# Recognising the strand surface of a chloroplast ribosomal protein L18

A phenylalanine on a β-strand was the most distinctive residue of this site, which also included a tyrosine, a histidine and several aliphatic side chains, with arginines towards its margins. The target was chloroplast ribosomal protein L18 from Micromonas, possibly a single domain of it, and its partner was a helical minibinder of 83 residues. The structures and effects on binding described here came from a prediction model and are presumably reasonable estimates, but none was measured.

Target sequence: MSASVKTIGRGEQLHHLLVFFSNRAVYAQVLRKVDSHIVAAASTTEKVLRATLTNLGNEDAAASVGRVVAERSIAAGIHVVHFNRPKGKRFHGKLRTLIDNMRDAGLPLK

Starting binder sequence: SEDELLSPDEVQAYIDENKDELVEEISEALEEIGSDVDPEYFFLFVKGIVKQNMKDKGLKLSSEEAIAAFDEEVRKMIEDILN

The two are predicted to dock like this:
């Protein structure tokens, strides 16, 4: 039996941001690392987001998804998220815009 | 039967119970279109989409409906990659 006691300290649970960009869509979600439970998600496949966007795969879409996923994460009690940048990759275009809008919504990334 | 309807969190858990089979299906679909996306990474996004759609619409789904919803979102995401 391996009952976990890792929940003793508040703020010790790590949460990770995952993002995926396609030509026609932007997807983001925040996972609790210990069990991969999805605590917040947002994407341009949602009607609420599509109603305000003319293009679902551009930087405006990335901005909207970043803001919404951050707001949902904060509402779920998340205080900070981690993002594992792919080796050798820099923040560009849509990714930078998504992350900046998460920060602007009040969710720090480390 | 639809006697047992699952909440969004219960659907997430049920999809996880079927992860190996669903990831294998995703892997085959991604290979067919020549995509190098990690099938387990793809799986996580589809799972999140299903959960969020259920929350937005106030839905509960049977286990059969949960797998059907998952499969539909896989098709949509594959099309987004192709186009």
């Amino acid at each position: 039996m391996s009952a976990s006691v890792k929940t003793i300290g508040r703020g010790e649970q790590l949460h990770h941001l995952l993002v995926f960009f396609s030509n026609r869509a932007v997807y983001a979600q925040v996972l609790r690392k210990v069990d991969s439970h999805i605590v917040a998600a947002a994407s341009t496949t949602e009607k609420v987001l599509r109603a305000t966007l003319t293009n679902l795969g551009n930087e405006d879409a990335a901005a909207s998804v970043g803001r919404v996923v951050a707001e949902r994460s904060i509402a779920a009690g998340i205080h900070v998220v981690h993002f594992n940048r792919p080796k050798g990759k820099r923040f560009h275009g849509k990714l930078r815009t998504l992350i900046d809008n998460m920060r602007d919504a009040g969710l720090p990334l480390k | 039967s639809e006697d047992e309807l699952l909440s969004p969190d219960e659907v997430q858990a049920y999809i996880d119970e079927n992860k190996d089979e669903l990831v294998e299906e995703i892997s085959e679909a991604l290979e067919e279109i020549g995509s190098d996306v990690d099938p387990e990474y793809f799986f996580l996004f589809v799972k999140g989409i299903v959960k969020q759609n259920m929350k937005d619409k106030g839905l509960k789904l049977s286990s059969e409906e949960a797998i059907a919803a998952f499969d539909e979102e896989v098709r949509k995401m594959i099309e987004d990659i192709l186009n």

The binder's second helix lay across the target's strands, with its Phe45 against that phenylalanine, Phe20. The first helix reached target His37 and Ile38, and the third approached target Arg24 and Tyr27. Each round introduced one or two mutations into the baseline, the best binder up to that point.

## The periphery and the central helix

In round 1, the variant carrying p.Glu2Pro and p.Lys76Glu had a higher predicted target affinity than the starting design and became the baseline. Neither position, one in the N-terminal loop and one in the third helix, touched the target steadily before or after. Binder Lys47 gained a hydrogen bond to the backbone of target Ser36, but the contacts offered no direct explanation, and neither mutation could be credited alone.

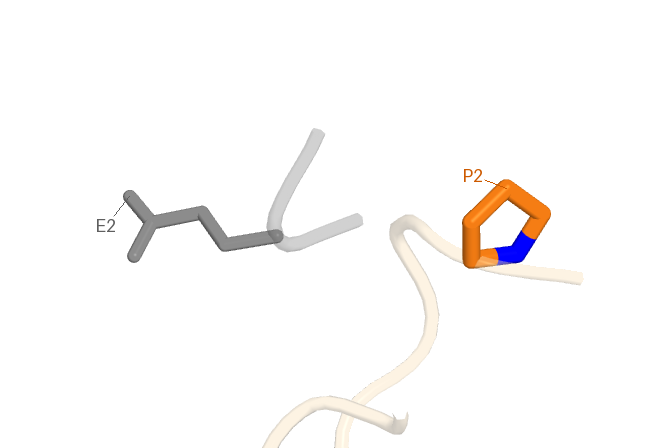
Close-up of p.Glu2Pro with the old binder laid onto the new pose, the old side chain gray and the new one orange; target residues, blue in these close-ups, are too distant to be drawn here. In every panel, a dashed line is a polar contact in that particular model; the text goes by what most predictions agree on, which may be fewer bonds.

Round 2 introduced p.Leu44Phe into the second helix, and the predicted consequence for complex formation was a large loss. The leucine had packed against target Leu18 and Leu31 while its backbone hydrogen-bonded to target Gln29. With phenylalanine, no reliable binding arrangement emerged. The rigid ring may have suited this aliphatic patch poorly, and leucine was retained.

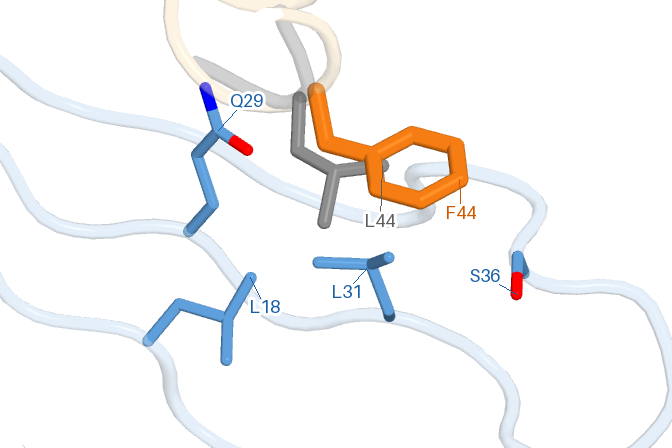
Position 44 in p.Leu44Phe, beside target Leu18, Gln29, Leu31 and Ser36.

If tested, p.Asp80Asn from round 3 would be expected to come out ahead of the baseline, and it was carried forward. In the third helix, the aspartate had formed a salt bridge with target Arg24. Asparagine exchanged this for packing on Arg24, kept the contacts with target Ala25 and Tyr27, and added hydrogen bonds through its backbone to target Ser22 and Asn23. Binder Glu76 now touched target Thr45 and paired with Arg50. A neutral amide probably let the helix settle closer, since it is cheaper to strip of water than a carboxylate.

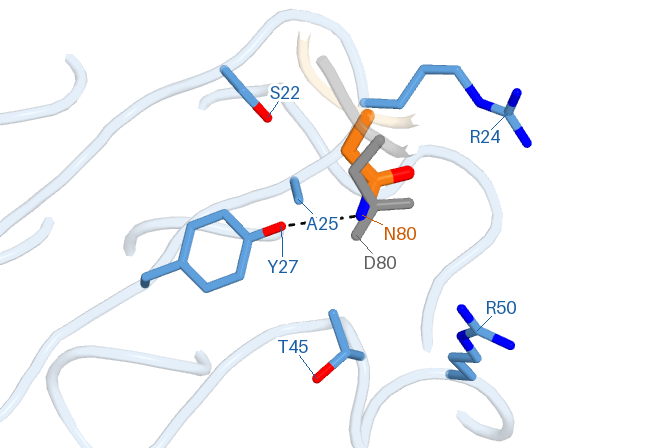
The p.Asp80Asn site with target Ser22, Arg24, Ala25, Tyr27, Thr45 and Arg50.

Variant p.Lys51Met, in round 4, showed higher predicted affinity and became the new baseline. The lysine, on the second helix, had hydrogen-bonded to the backbone of target Ile38. Methionine instead lay against the side chains of target Ile38 and Ala40. Covering this nonpolar patch with a long, flexible, uncharged side chain apparently outweighed both the lost bond and binder Asn80's lost packing on target Arg24.

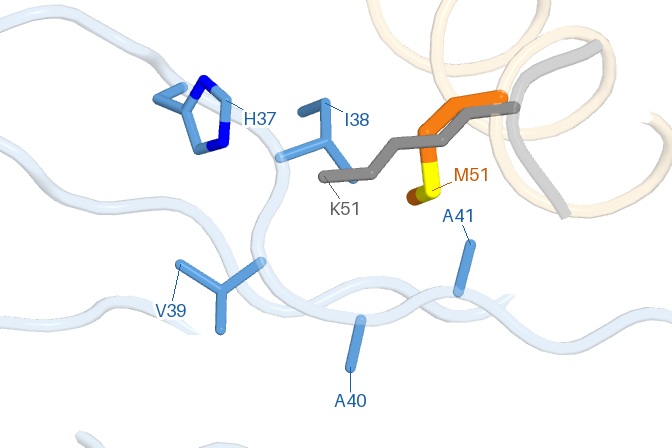
The p.Lys51Met site along the target strand from His37 to Ala41.

## The histidine edge and the aromatic centre

For p.Gln12Gly in round 5, the modelled effect on complex formation was a large loss. This first-helix glutamine had rested on target His37 and Ile38 and hydrogen-bonded to the Ile38 backbone. Glycine made no lasting contact, and the bonds from binder Asp9 and Lys47 to target His37 and Ser36 also vanished. The glutamine seemed to fasten this edge, although glycine could also have weakened the helix.

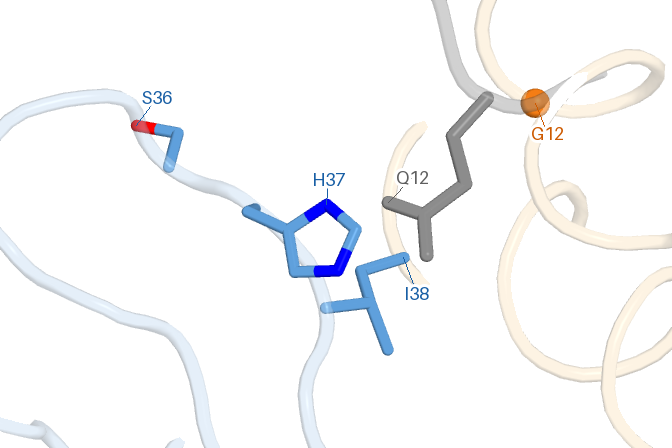
Position 12 in p.Gln12Gly, facing target Ser36, His37 and Ile38.

Round 6 combined p.Phe45Ile with p.Met77Lys, a pair expected to fall far behind the baseline if tested. Binder Phe45 had spanned target Leu18, Val19, Phe20, Tyr27 and Gln29, while Met77, on the third helix, covered the same Phe20 and Tyr27. The variant could not be placed on the target with confidence. A smaller, branched side chain and a new charge could each have disrupted this hydrophobic centre, and their effects could not be separated.

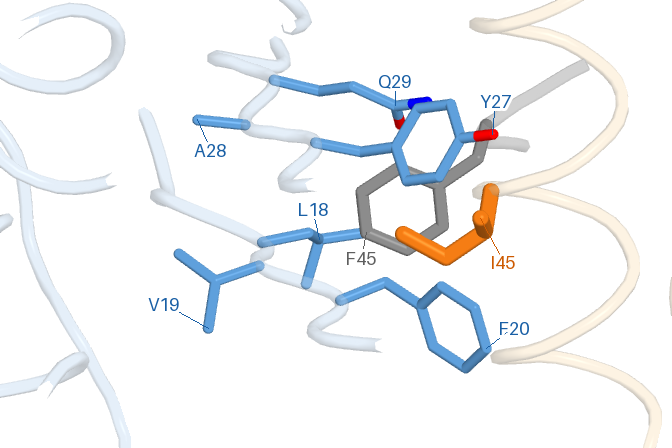
The p.Phe45Ile site over target Leu18, Val19, Phe20, Tyr27 and Gln29.

In round 7, variant p.Asp9Val had a predicted affinity similar to that of the baseline, which stayed in place. The aspartate, on the first helix, had both touched target His37 and hydrogen-bonded to it. Valine kept only the packing. This suggested that the bond was dispensable, perhaps because water competes well for polar groups at the rim of an interface.

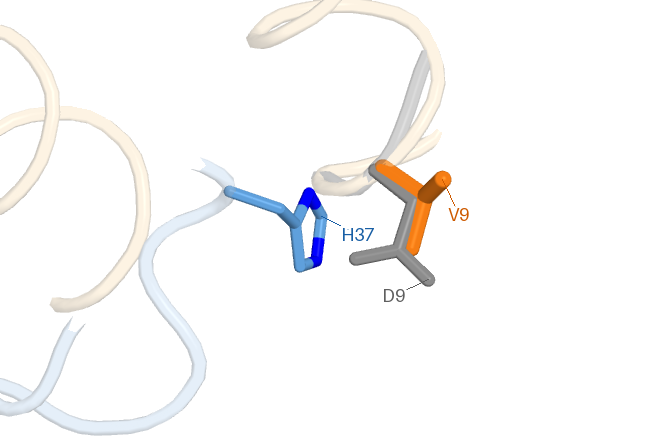
The p.Asp9Val site next to target His37.

## The polar margins

Round 8 made the reversion p.Asn80Asp, and its computed consequence for complex formation was a loss. Aspartate kept the hydrogen bond to target Tyr27 but gave up asparagine's contacts with target Ser22 and Ala25, and the earlier salt bridge to Arg24 did not return. Binder Met51 also slipped off target Ile38 and Ala40. The comparison agreed with round 3 in favouring the neutral amide, so asparagine stayed.

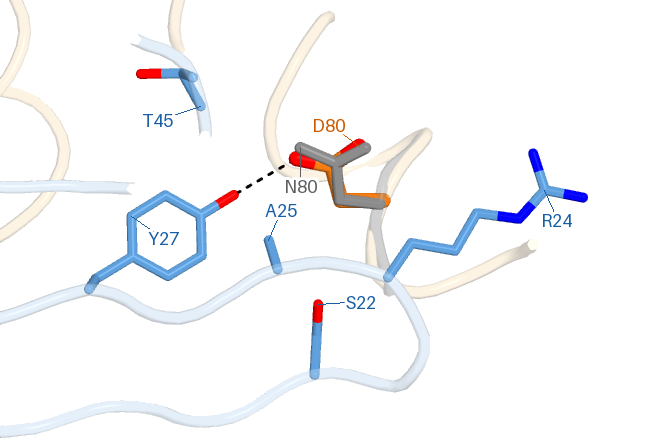
The p.Asn80Asp site with target Ser22, Arg24, Ala25, Tyr27 and Thr45.

In a test, p.Asp56Glu from round 9 would be expected to finish level with the baseline, and it was not adopted. The aspartate, on the second helix, had sat close to the like charge of target Glu46. Glutamate had no consistent target contact. Any repulsion relieved by the mutation was presumably small.

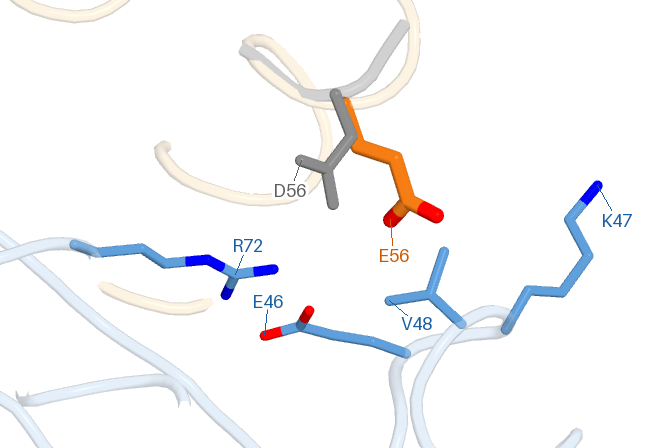
The p.Asp56Glu site near target Glu46, Lys47, Val48 and Arg72.

## The face of the second helix

Variant p.Phe45Ser, in round 10, had a much lower predicted affinity than the baseline. Serine replaced the ring's broad packing, including that on target Phe20 and Tyr27, with a hydrogen bond to target Gln29. Nearby, binder Tyr41 and Leu44 lost their bonds to target Val19 and Gln29. As a lone mutation, it indicated that a small polar group could not substitute for the nonpolar surface buried by phenylalanine.

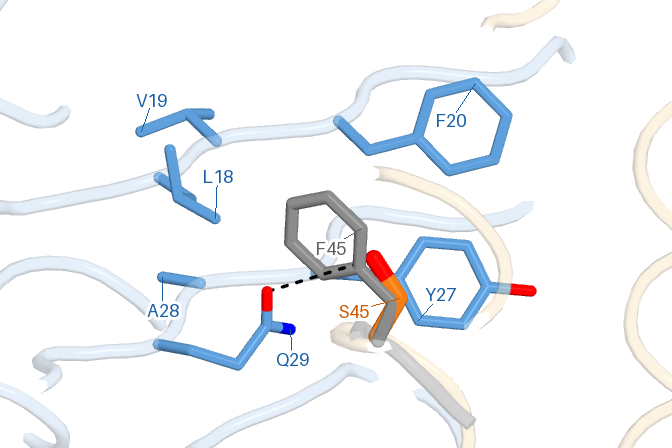
The p.Phe45Ser site over target Leu18, Val19, Phe20, Tyr27 and Gln29.

With p.Met51Leu in round 11, the predicted result for complex formation was a loss. Methionine had covered target Ile38 and Ala40, whereas leucine only grazed Ile38, and binder Asp9 and Lys47 lost their bonds to target His37 and Ser36. Hydrophobicity alone was apparently insufficient. The shorter, branched leucine probably lacked methionine's reach.

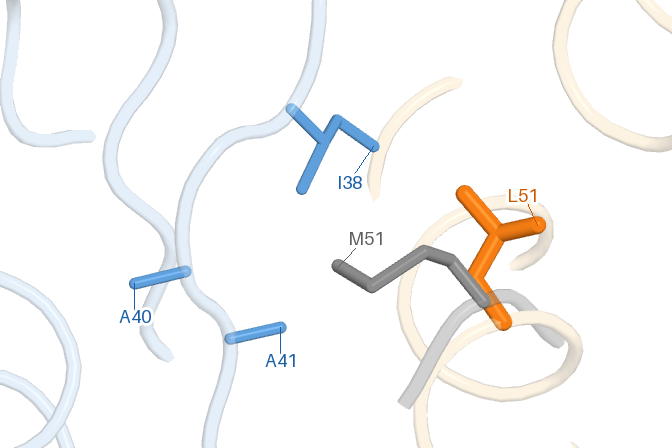
The p.Met51Leu site beside target Ile38, Ala40 and Ala41.

If tested, p.Gly48Met from round 12 would be expected to trail the baseline by a wide margin. The glycine had made only glancing contact with target Gln29, Ile38 and Ala41. Methionine packed against target Tyr27, Gln29 and Ala41, but binder Asp9 and Gln12 came away from target His37. The added bulk likely wedged the helix into a different position, so that local contacts were gained at the expense of the overall fit.

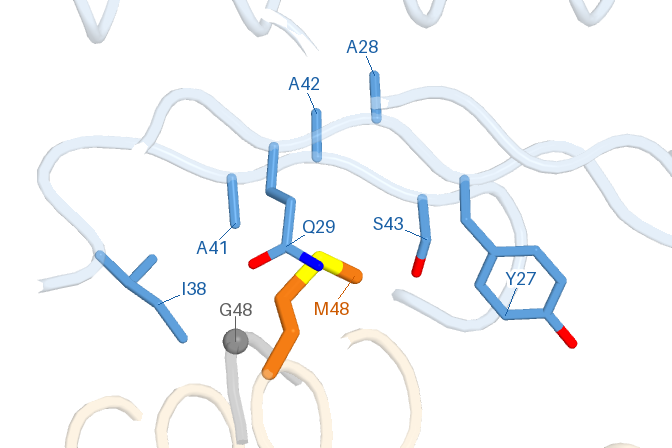
The p.Gly48Met site among target Tyr27, Gln29, Ile38, Ala41 and Ser43.

In round 13, variant p.Leu44Ile showed lower predicted affinity than the baseline. Isoleucine kept the packing on target Leu18 and also reached target Leu31, but the backbone hydrogen bond to target Gln29 passed to binder Phe45. Binder Lys47 and Met51 lost contact with target Ser36 and Ala40, respectively. Branching close to the backbone may have shifted the helix, even though the side chain's volume was unchanged.

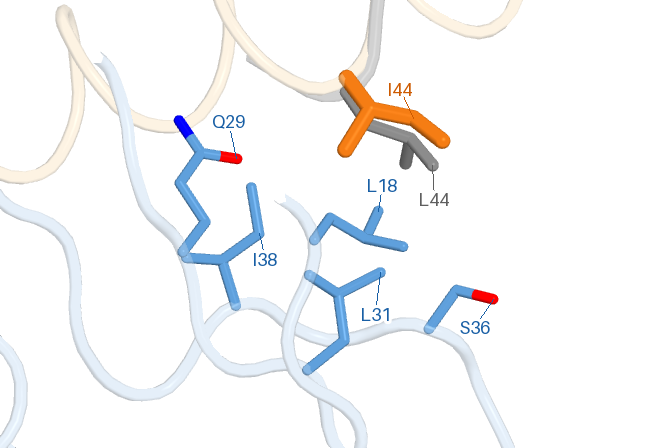
The p.Leu44Ile site with target Leu18, Gln29, Leu31, Ser36 and Ile38.

Round 14 paired p.Leu44Glu with p.Gln52Ala, and the computed effect on complex formation was a large loss. Binder Leu44 had packed on target Leu18, and binder Gln52 on target Arg72, but the variant yielded no dependable model of the complex. A carboxylate among the target's leucines was a plausible cause, although trimming the glutamine could have contributed.

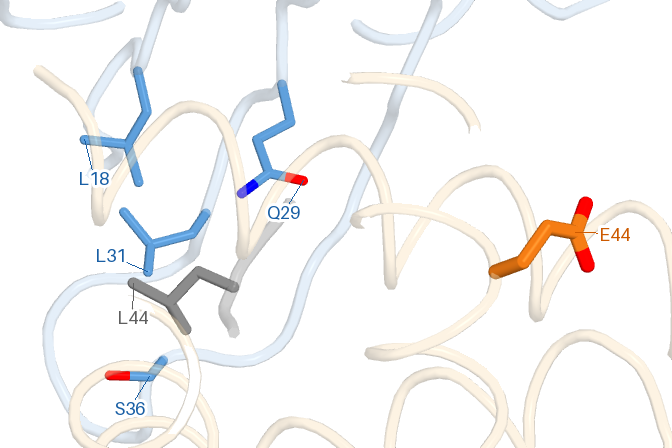
The p.Leu44Glu variant laid onto the earlier design's pose, with target Leu18, Gln29, Leu31 and Ser36.

The combination of p.Asp9Glu and p.Phe45Met in round 15 would be expected to test well behind the baseline. Glutamate kept the hydrogen bond to target His37 without the packing. Methionine still touched target Leu18, Phe20 and Gln29 but missed Val19 and Tyr27, and binder Met51 left its patch. Since position 9 had tolerated valine, the missing ring was the likelier cause, though this round did not isolate it.

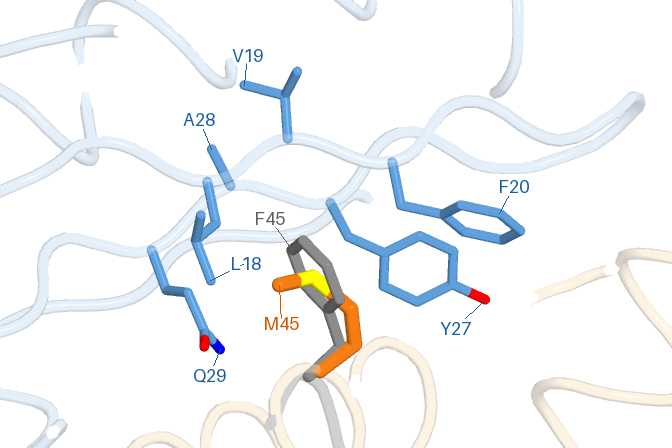
The p.Phe45Met site over target Leu18, Val19, Phe20, Tyr27 and Gln29.

## The strand edges and their neighbours

Variant p.Gln12Phe, in round 16, had a far lower predicted affinity than the baseline. The ring packed on target Ile38 but could not supply glutamine's hydrogen bond to its backbone, and both this position and binder Asp9 lost touch with target His37. With neither glycine nor phenylalanine serving, the position appeared to need a well-placed polar group.

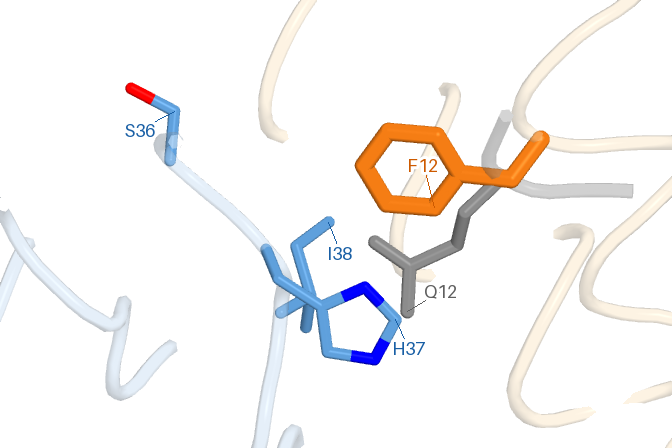
Position 12 in p.Gln12Phe, facing target Ser36, His37 and Ile38.

Round 17 revisited p.Leu44Phe on a baseline that now carried Asn80 and Met51, and the predicted consequence for complex formation was a loss, milder than in round 2. This time the complex could be modelled. The backbone bond to target Gln29 survived, but the ring lay against target Leu31 and Ser36 instead of Leu18, and binder Met51 lost target Ala40. The intervening mutations may have helped the binder accommodate an awkward shape, but leucine remained preferable.

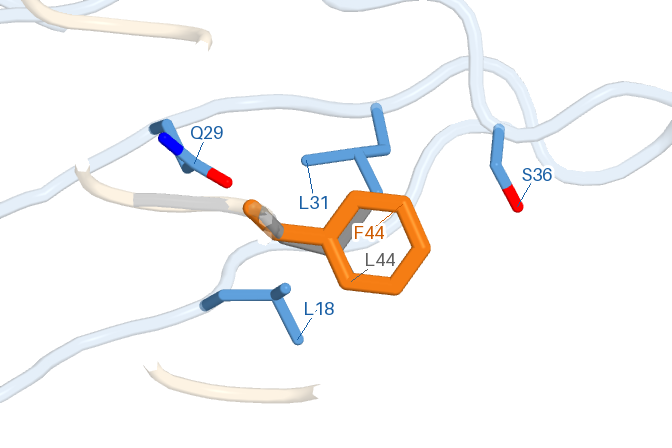
The p.Leu44Phe site in this later background, with target Leu18, Gln29, Leu31 and Ser36.

If tested together, p.Gln12Asn and p.Tyr41Leu from round 18 would be expected to come out far behind the baseline. Asparagine, a methylene shorter than glutamine, held no stable contact with target His37 or Ile38. Leucine, on the second helix, kept tyrosine's packing on target Leu18 but lost its hydrogen bond to the backbone of target Val19. Each mutation thus removed a bond to the target's main chain, and either could have mattered.

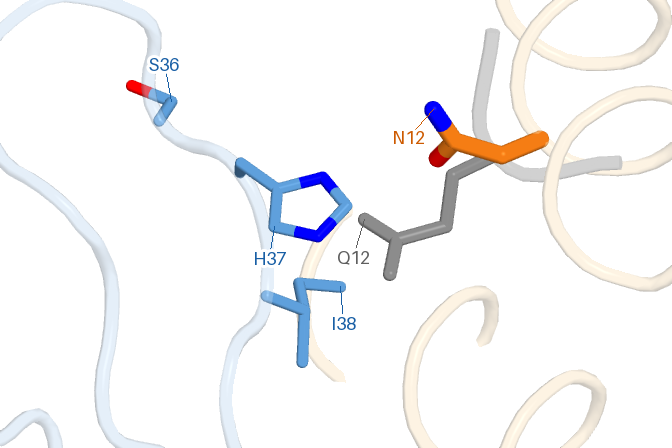
Position 12 in p.Gln12Asn, facing target Ser36, His37 and Ile38.

In round 19, variant p.Gln52Tyr showed much lower predicted affinity than the baseline. Tyrosine kept glutamine's contact with target Arg72 and spread onto target Ala40 and Ala41. However, binder Met51 lost Ala40, while binder Leu44 and Lys47 lost target Leu18 and Ser36. The ring may have competed with the methionine for space and unseated the helix.

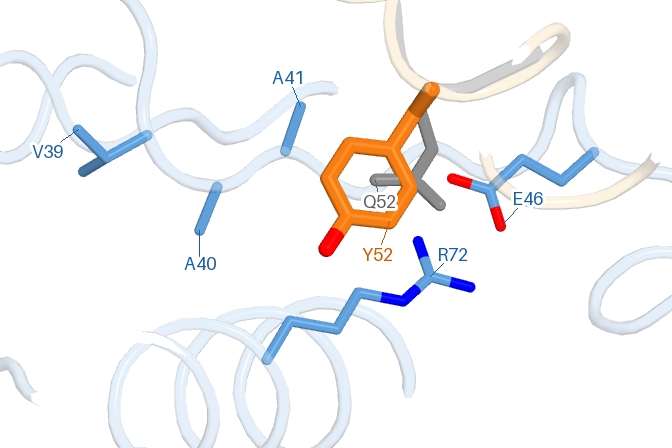
The p.Gln52Tyr site with target Val39, Ala40, Ala41, Glu46 and Arg72.

## The assembled interface

The best design overall was the baseline established in round 4, carrying p.Glu2Pro, p.Lys51Met, p.Lys76Glu and p.Asp80Asn. Its predicted binding was far better than that of the starting design, and its interface was modelled with confidence.

Final binder sequence: SPDELLSPDEVQAYIDENKDELVEEISEALEEIGSDVDPEYFFLFVKGIVMQNMKDKGLKLSSEEAIAAFDEEVREMIENILN

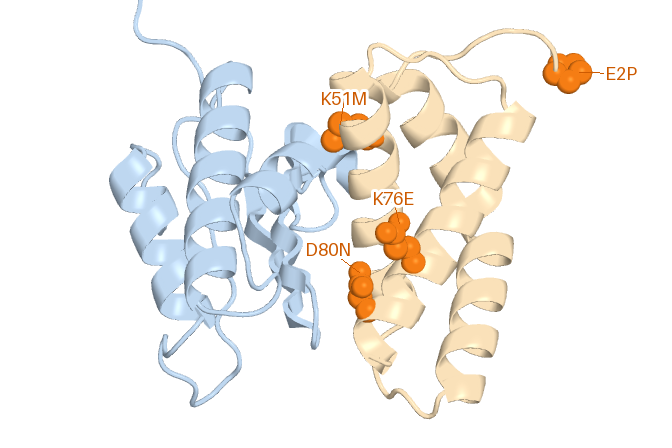
The whole final complex, with the target pale blue, the binder pale orange and the side chains that differ from the start as orange spheres.

The predictions favoured a closely seated second helix with an aromatic ring, binder Phe45, over target Leu18, Phe20 and Tyr27. Along that helix they preferred leucine at 44, the minimal glycine at 48, a long nonpolar methionine at 51 to cover target Ile38 and Ala40, and glutamine over a bulky ring at 52. Binder Tyr41 and Met77 also contacted the hydrophobic centre, although neither was varied alone.

At the edges, the models favoured neutral amides: binder Gln12 to bond with the backbone of target Ile38, and binder Asn80 beside target Ser22, Ala25 and Tyr27. Binder Glu76 paired with target Arg50, though its individual contribution was unresolved, and positions 9 and 56 each tolerated a substitution. The changes to avoid, by these predictions, were removing the central ring, replacing Gln12, altering the shape of Leu44, placing a charge at 51 or 80, and adding bulk at 48 or 52, where extra contacts came with a poorer fit elsewhere.